# Designing a minibinder against Csm2

The target was Csm2, a Cms protein of a Lachnospiraceae CRISPR system; the sequence used may represent one domain of it. The site was a mostly helical surface that combined aromatic and methionine side chains with charged ones.

Target sequence: MGGNNNNFTNNRGKSNTEKKRTPIDLNKENYVEQAEKVIQSLIDENGRNKILTTSKIRKLLSMVSDMYTKAKRLKTNTLDSEWLTKIQYFKMHTIYEAGRESTVKKFVEEAQIIEQIDSIKADKDRLILFCHYMEALVAYRKFLGGRDE

Starting minibinder, 93 residues: DDDDDLDDDEELLNILDYILGMAGVITDDEAEDLNLDQAKAIYRRVMANKGSFAYKIVAMLRKYMKNPEDAKQLKADAREARRERRAKRAAAQ

Co-folded model of the target and the binder:
């Protein structure tokens, strides 16, 4: 009776349970609400004491603060090649931290951090919006979450 | 201060551990167990395989390091990652 004809479907996107993640489309009006929803979802799925601590992403937050400060001083809305390299470094470091800590991985996936980084392209305003989103996520992690060690 | 007492070989190993870890080629435990010759050998294998994802990551990190301020940032990040790996291993013992 052993039916095993699932080879084609098994290799085609049946690899996870995150299929219900609708892409987050950030704007100046919704990014705070989106950040709250992300943190609440992490808490609902994992428990208040089983989500990332902010210390696990301290370097990411430092990079965000630095990018924000420098981006606000730009006179143009187009990010140059040096900026795109900095954003790629930030993206790589984000993936690295996610690979080393499962609570960071869950945060990165739920907040769609990689997708939001990719949506910046070369747009300064999108970079600034991303920085605000990250700050809101941290604020809600501290406000709603449990032990932040 | 005291964490900055790496000689040239130790600093190079620290940087290699970090970039190979970011490229997904080694784990934190492997990074703590590799010596410099081993890390260099892994690095050379990655750089010889130009079609790989790991090559693309290392190439981008090398591009990032061309700017001196960014290189300082990456070196600082590598030192922090090393401290975190060592603290984690010590706590597990």

The target's Tyr89, Met92, His93 and Tyr96 lay against binder helices 1, 4 and 5, while its Lys59, Lys86, Arg100 and Glu101 paired with binder charges. Every structure and effect described here came from a predictive model, and binding was never measured. Each candidate was made from the best design so far and compared with it, and all replacements were in the binder.

Candidate 1. Asn49 to Asp, Leu74 to Val, Asp77 to Asn and Glu80 to Asp together greatly improved predicted binding. In helix 5, Asp77 had formed a salt bridge with the target's Lys59 and a hydrogen bond with its Tyr89. The neutral Asn77 kept that hydrogen bond, left Lys59 and packed against the target's His93. Asp80 now rested on Lys59, which Glu80 had only grazed. Val74 lay on Tyr89 as leucine had, and loop position 49 made no steady contact in either form. Elsewhere, binder Lys88 lost its salt bridge to the target's Glu101. The new division of contacts between positions 77 and 80 may have helped, but no single replacement could be credited. All four were carried forward.

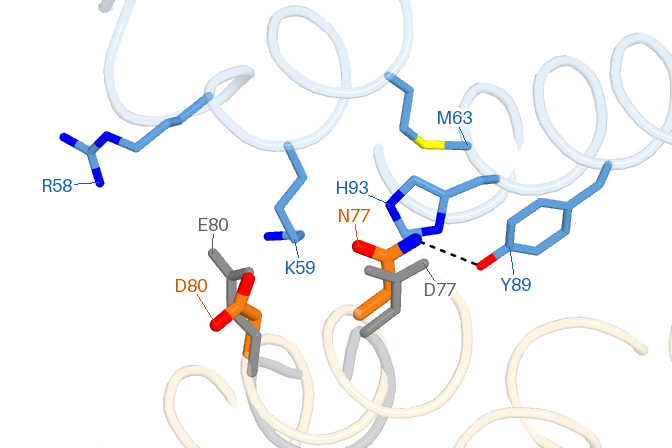
Asp77 to Asn and Glu80 to Asp near the target's Lys59, Tyr89 and His93, with old side chains in gray, new ones in orange and target residues in blue. Each close-up shows one of several predicted models, with close polar atoms joined by dashes; the text goes by what most predictions agree on, which may be fewer bonds.

Candidate 2. Tyr18 to Leu, Tyr64 to Ile, Asn77 to Tyr and Lys88 to Gln gave a far poorer predicted binder. Tyr18, in helix 1, had hydrogen-bonded to the target's Tyr89 and His93 while packing on both and on Tyr96. Tyr64, in helix 4, had covered the target's Thr85, Lys86 and Tyr89. Asn77 had also bonded to Tyr89, and Lys88 to the backbone of the target's Arg100. The model could not place the variant reliably, so its new contacts were unknown. Changing three neighbors of Tyr89 at once may have been too disruptive, and the set was discarded.

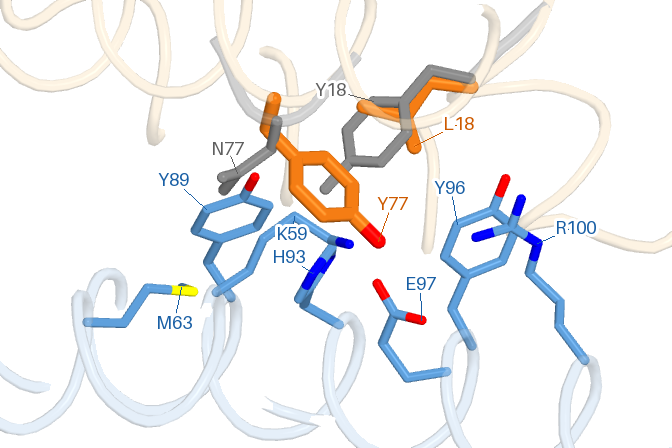
Asn77 to Tyr and Tyr18 to Leu, superimposed on the earlier design's pose, near the target's Tyr89, His93 and Tyr96.

Candidate 3. Arg85 to Phe, in helix 5, was computed to be favorable. The arginine had brushed the target's Tyr96 and Arg100, and the phenylalanine brushed only Arg100. Removing a positive charge near the target's arginine may have eased repulsion, although binder Arg82 now approached that same residue. Binder Lys88 also regained its salt bridge to Glu101, and binder Lys63 gained a hydrogen bond to the target's Ser81, so the benefit could have been indirect. This became the best design so far.

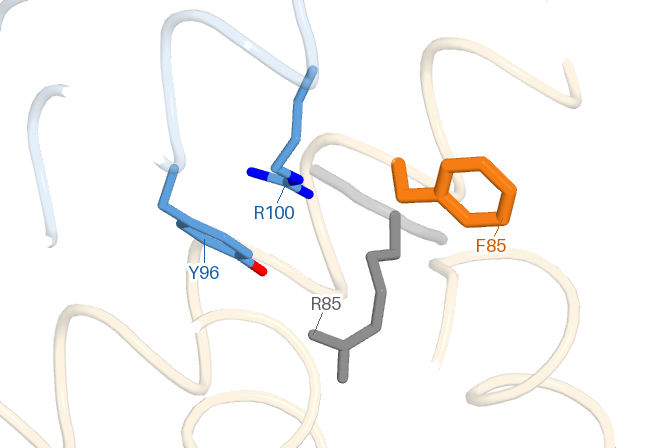
Arg85 to Phe beside the target's Tyr96 and Arg100.

Candidate 4. With Gln73 to Ala, predicted binding was reduced. From helix 5, the glutamine had lightly touched the target's Met63 and Tyr89, whereas alanine made no steady contact. Even this marginal coverage by a longer side chain seemed to be useful, and Gln73 was retained.

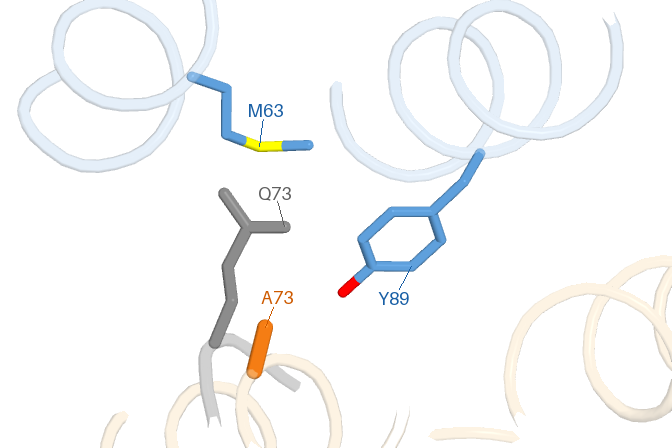
Gln73 to Ala near the target's Met63 and Tyr89.

Candidate 5. The combination of Gly21 to Trp, Asn67 to Arg, Val74 to Met and Asn77 to Trp was computed to be strongly unfavorable. Gly21, in helix 1, had skimmed the target's Tyr96, and the loop residue Asn67 its Glu82. Val74 and Asn77 had both met Tyr89. No dependable binding arrangement emerged for the variant. Every new side chain was larger, so crowding was a plausible cause, though it could not be traced to one position. None was kept.

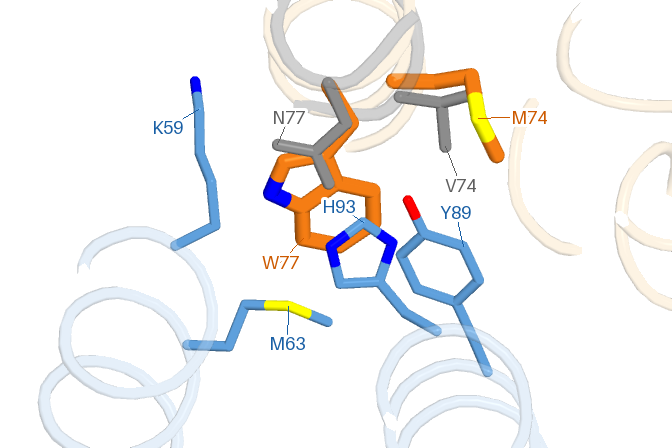
Asn77 to Trp and Val74 to Met, overlaid on the earlier design's pose, with the target's Lys59, Met63, Tyr89 and His93.

Candidate 6. Tyr18 to Phe, Leu61 to Tyr, Ala76 to Pro and Glu84 to Tyr sharply reduced predicted binding. The set removed the hydroxyl of Tyr18, enlarged a helix 4 residue that had packed on the target's Tyr89, and took away the charge that had paired Glu84 with the target's Arg100. It also put proline, which tends to break helices, into helix 5 near the target's Lys59. Any of these could have contributed, and the modelled complex was too uncertain to distinguish them. The candidate was dropped.

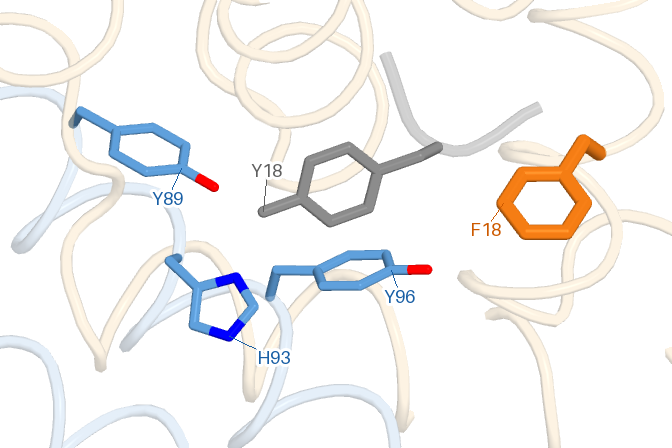
Tyr18 to Phe, placed on the earlier design's pose, among the target's Tyr89, His93 and Tyr96.

Candidate 7. Ile57 to Leu, Glu69 to Tyr, Ala81 to Trp and Lys88 to Arg produced a much poorer predicted binder. Ile57, in helix 4, had packed on the target's Met92. In helix 5, Glu69 and Lys88 had formed salt bridges to the target's Lys70 and Glu101, and Ala81 had sat against its Tyr96. The variant had no trustworthy pose. Tryptophan in the space of an alanine and the lost charge at position 69 were likelier causes than the two conservative replacements, but none was tested alone or carried forward.

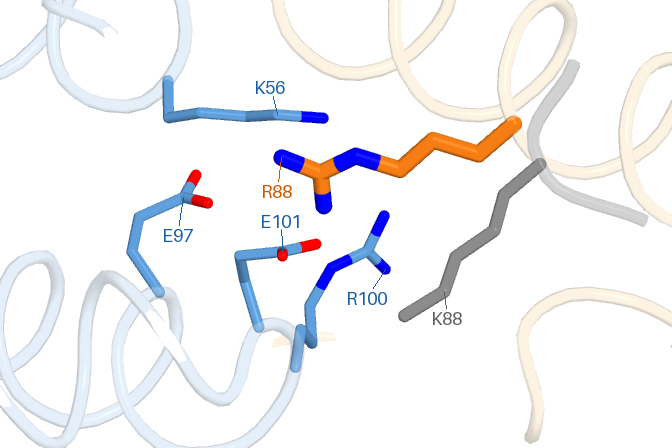
Lys88 to Arg with the target's Lys56, Glu97, Arg100 and Glu101.

Candidate 8. Glu84 to Asp left predicted binding essentially unchanged. The glutamate in helix 5 had bridged to the target's Arg100 but also lay near its negatively charged Glu97. The shorter aspartate held neither contact, so losing an attraction and a repulsion together may have cancelled out. Glu84 stayed.

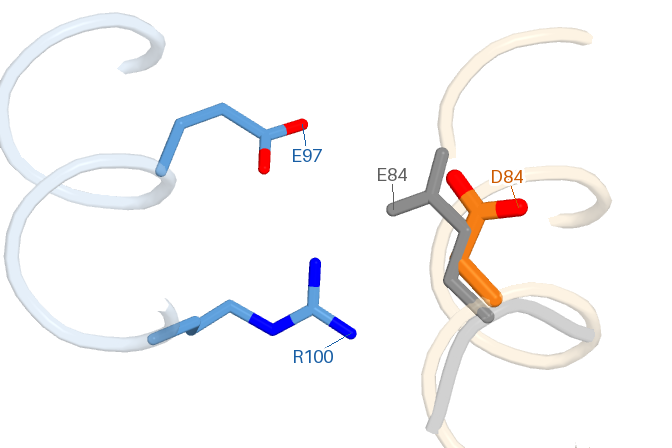
Glu84 to Asp near the target's Glu97 and Arg100.

Candidate 9. Asp28 to Gly, in helix 2, was computed to be highly unfavorable. The aspartate had formed a salt bridge with the target's Arg100, and glycine offered no steady contact in its place. Binder Arg82 no longer lay close to Arg100, but that evidently did not compensate. Compared with candidate 8, this suggested that Asp28 was the more important partner for Arg100, although glycine may also have loosened the helix. Asp28 was kept.

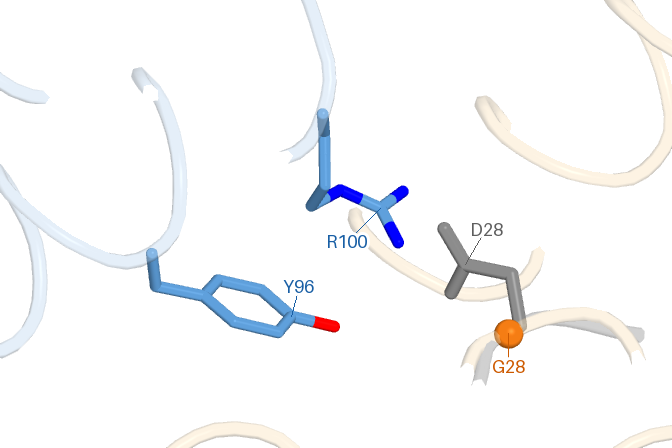
Asp28 to Gly with the target's Tyr96 and Arg100.

Candidate 10. Tyr18 to Leu alone made for a far poorer predicted binder, which the model could not position with confidence. Leucine lacked both the hydroxyl that had bonded to the target's Tyr89 and His93 and the flat ring that had packed among those residues and Tyr96. This replacement could by itself have accounted for the outcome of candidate 2. It was not adopted.

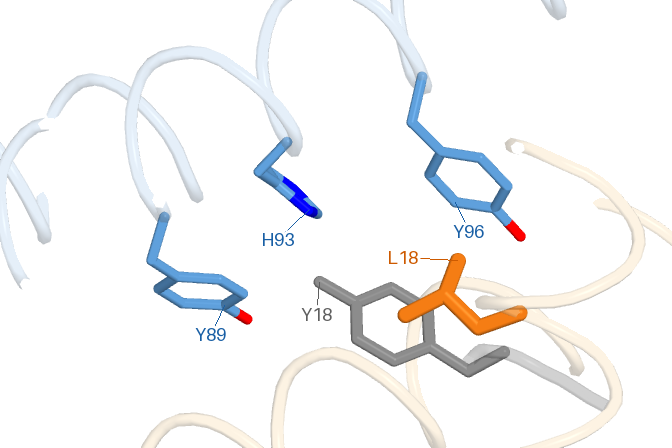
Tyr18 to Leu, superimposed on the earlier design's pose, beside the target's Tyr89, His93 and Tyr96.

Candidate 11. After Phe53 to Ile, in helix 4, predicted binding was about the same. The ring had only just reached the target's Met92, and isoleucine made no steady contact. The hydrogen bond from binder Lys63 to the target's Ser81 also disappeared. Neither contact appeared to matter much, and Phe53 remained.

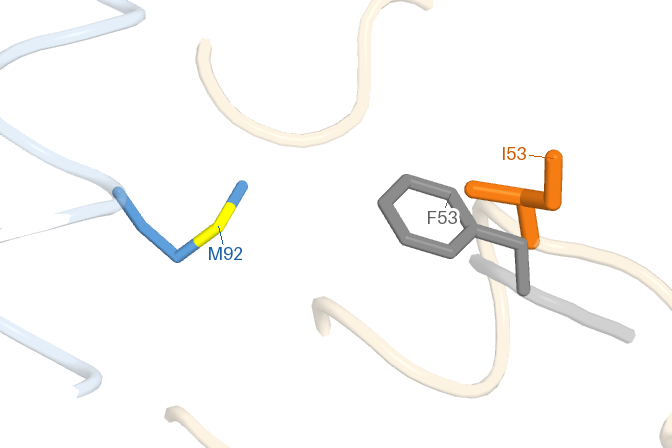
Phe53 to Ile near the target's Met92.

Candidate 12. Leu61 to Val improved predicted binding. Both side chains packed from helix 4 onto the target's Tyr89, so the direct contacts did not explain the gain. The smaller valine may have let the helices settle more comfortably, and the like-charge approach of binder Arg82 to the target's Arg100 was gone. This candidate took over as the best design so far.

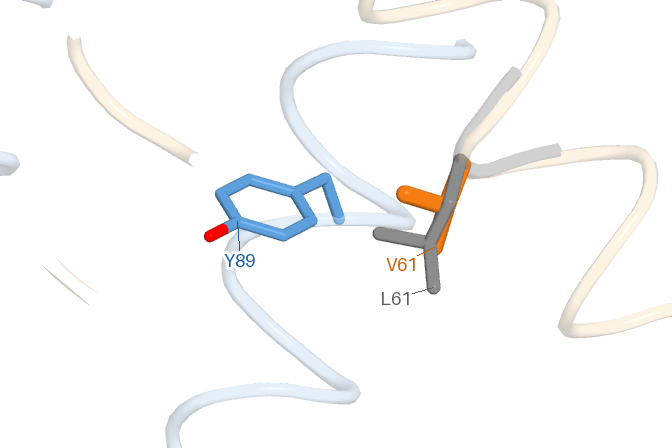
Leu61 to Val against the target's Tyr89.

Candidate 13. Asn77 to His was computed to be roughly neutral. Histidine preserved the hydrogen bond to the target's Tyr89 and the packing on His93, and added packing on Lys59, Met63 and Tyr89. The position thus accepted either polar side chain, but broader contact brought no evident benefit. Asn77 was retained.

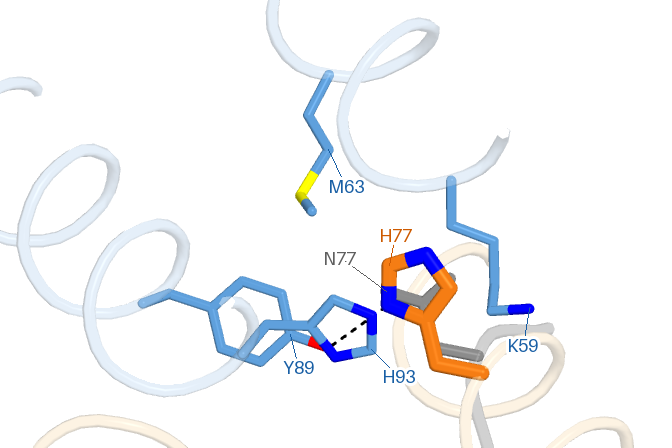
Asn77 to His among the target's Lys59, Met63, Tyr89 and His93.

Candidate 14. With Tyr18 to Phe on its own, predicted binding was greatly reduced. The binder shifted, and Phe18 merely grazed the target's Lys142, having lost the contacts with Tyr89, His93 and Tyr96. Binder Met22 came off His93, and binder Glu69 lost its salt bridge to the target's Lys70. Because only a hydroxyl had been removed, its hydrogen bonds probably held the binder in register, an inference that also fitted the leucine result. Tyr18 stayed.

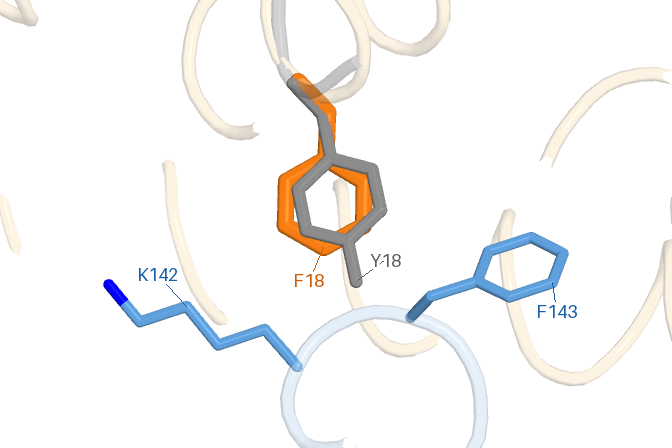
Tyr18 to Phe, with the old binder overlaid on the new pose, near the target's Lys142 and Phe143.

Candidate 15. Tyr64 to Phe made no appreciable difference to predicted binding. Either ring packed from helix 4 on the target's Thr85, Lys86 and Tyr89. Unlike Tyr18, this tyrosine had made no hydrogen bond to the target, which probably explained why its hydroxyl was dispensable. The replacement was not carried forward.

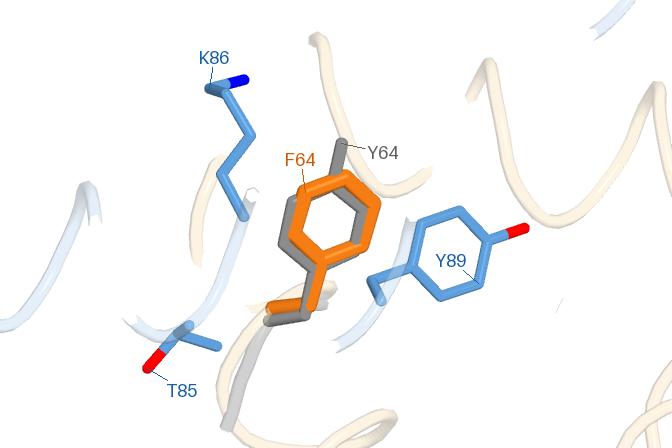
Tyr64 to Phe against the target's Thr85, Lys86 and Tyr89.

The best design overall was candidate 12, a far better predicted binder than the start, with a confidently modelled interface. It carried Asn49 to Asp, Leu61 to Val, Leu74 to Val, Asp77 to Asn, Glu80 to Asp and Arg85 to Phe.

Final sequence: DDDDDLDDDEELLNILDYILGMAGVITDDEAEDLNLDQAKAIYRRVMADKGSFAYKIVAMVRKYMKNPEDAKQVKANARDARREFRAKRAAAQ

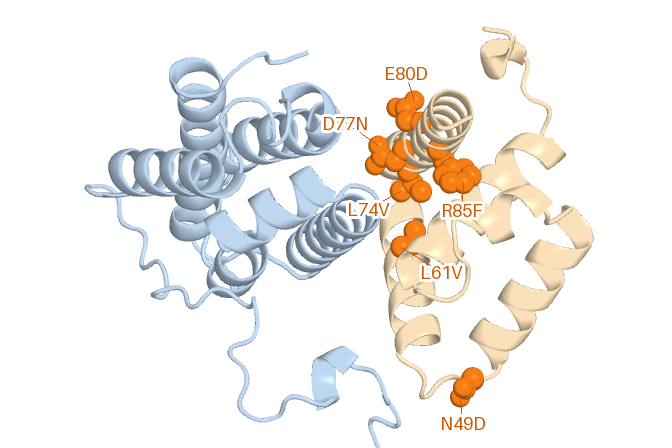
The final complex, with the target in pale blue, the binder in pale orange and side chains that differ from the start as orange spheres.

The predictions favored a binder built around the target's Tyr89, Met92, His93 and Tyr96. Binder position 18 needed tyrosine, hydroxyl included, while position 77 accepted asparagine or histidine as a hydrogen-bond partner for Tyr89. Binder Met22, Ile57 and Met60 supplied hydrophobic packing, though none was varied alone. Beside Tyr89, valine was preferred to leucine at binder position 61, glutamine to alanine at 73, and either tyrosine or phenylalanine served at 64. Near the target's Arg100, the model favored aspartate at binder position 28 and phenylalanine over arginine at 85, whereas the salt bridge from 84 was expendable. The clearest things to avoid were leucine or phenylalanine at 18 and glycine at 28. Sets that brought bulky aromatics into the interface also fared badly in prediction, although their individual effects were not separated.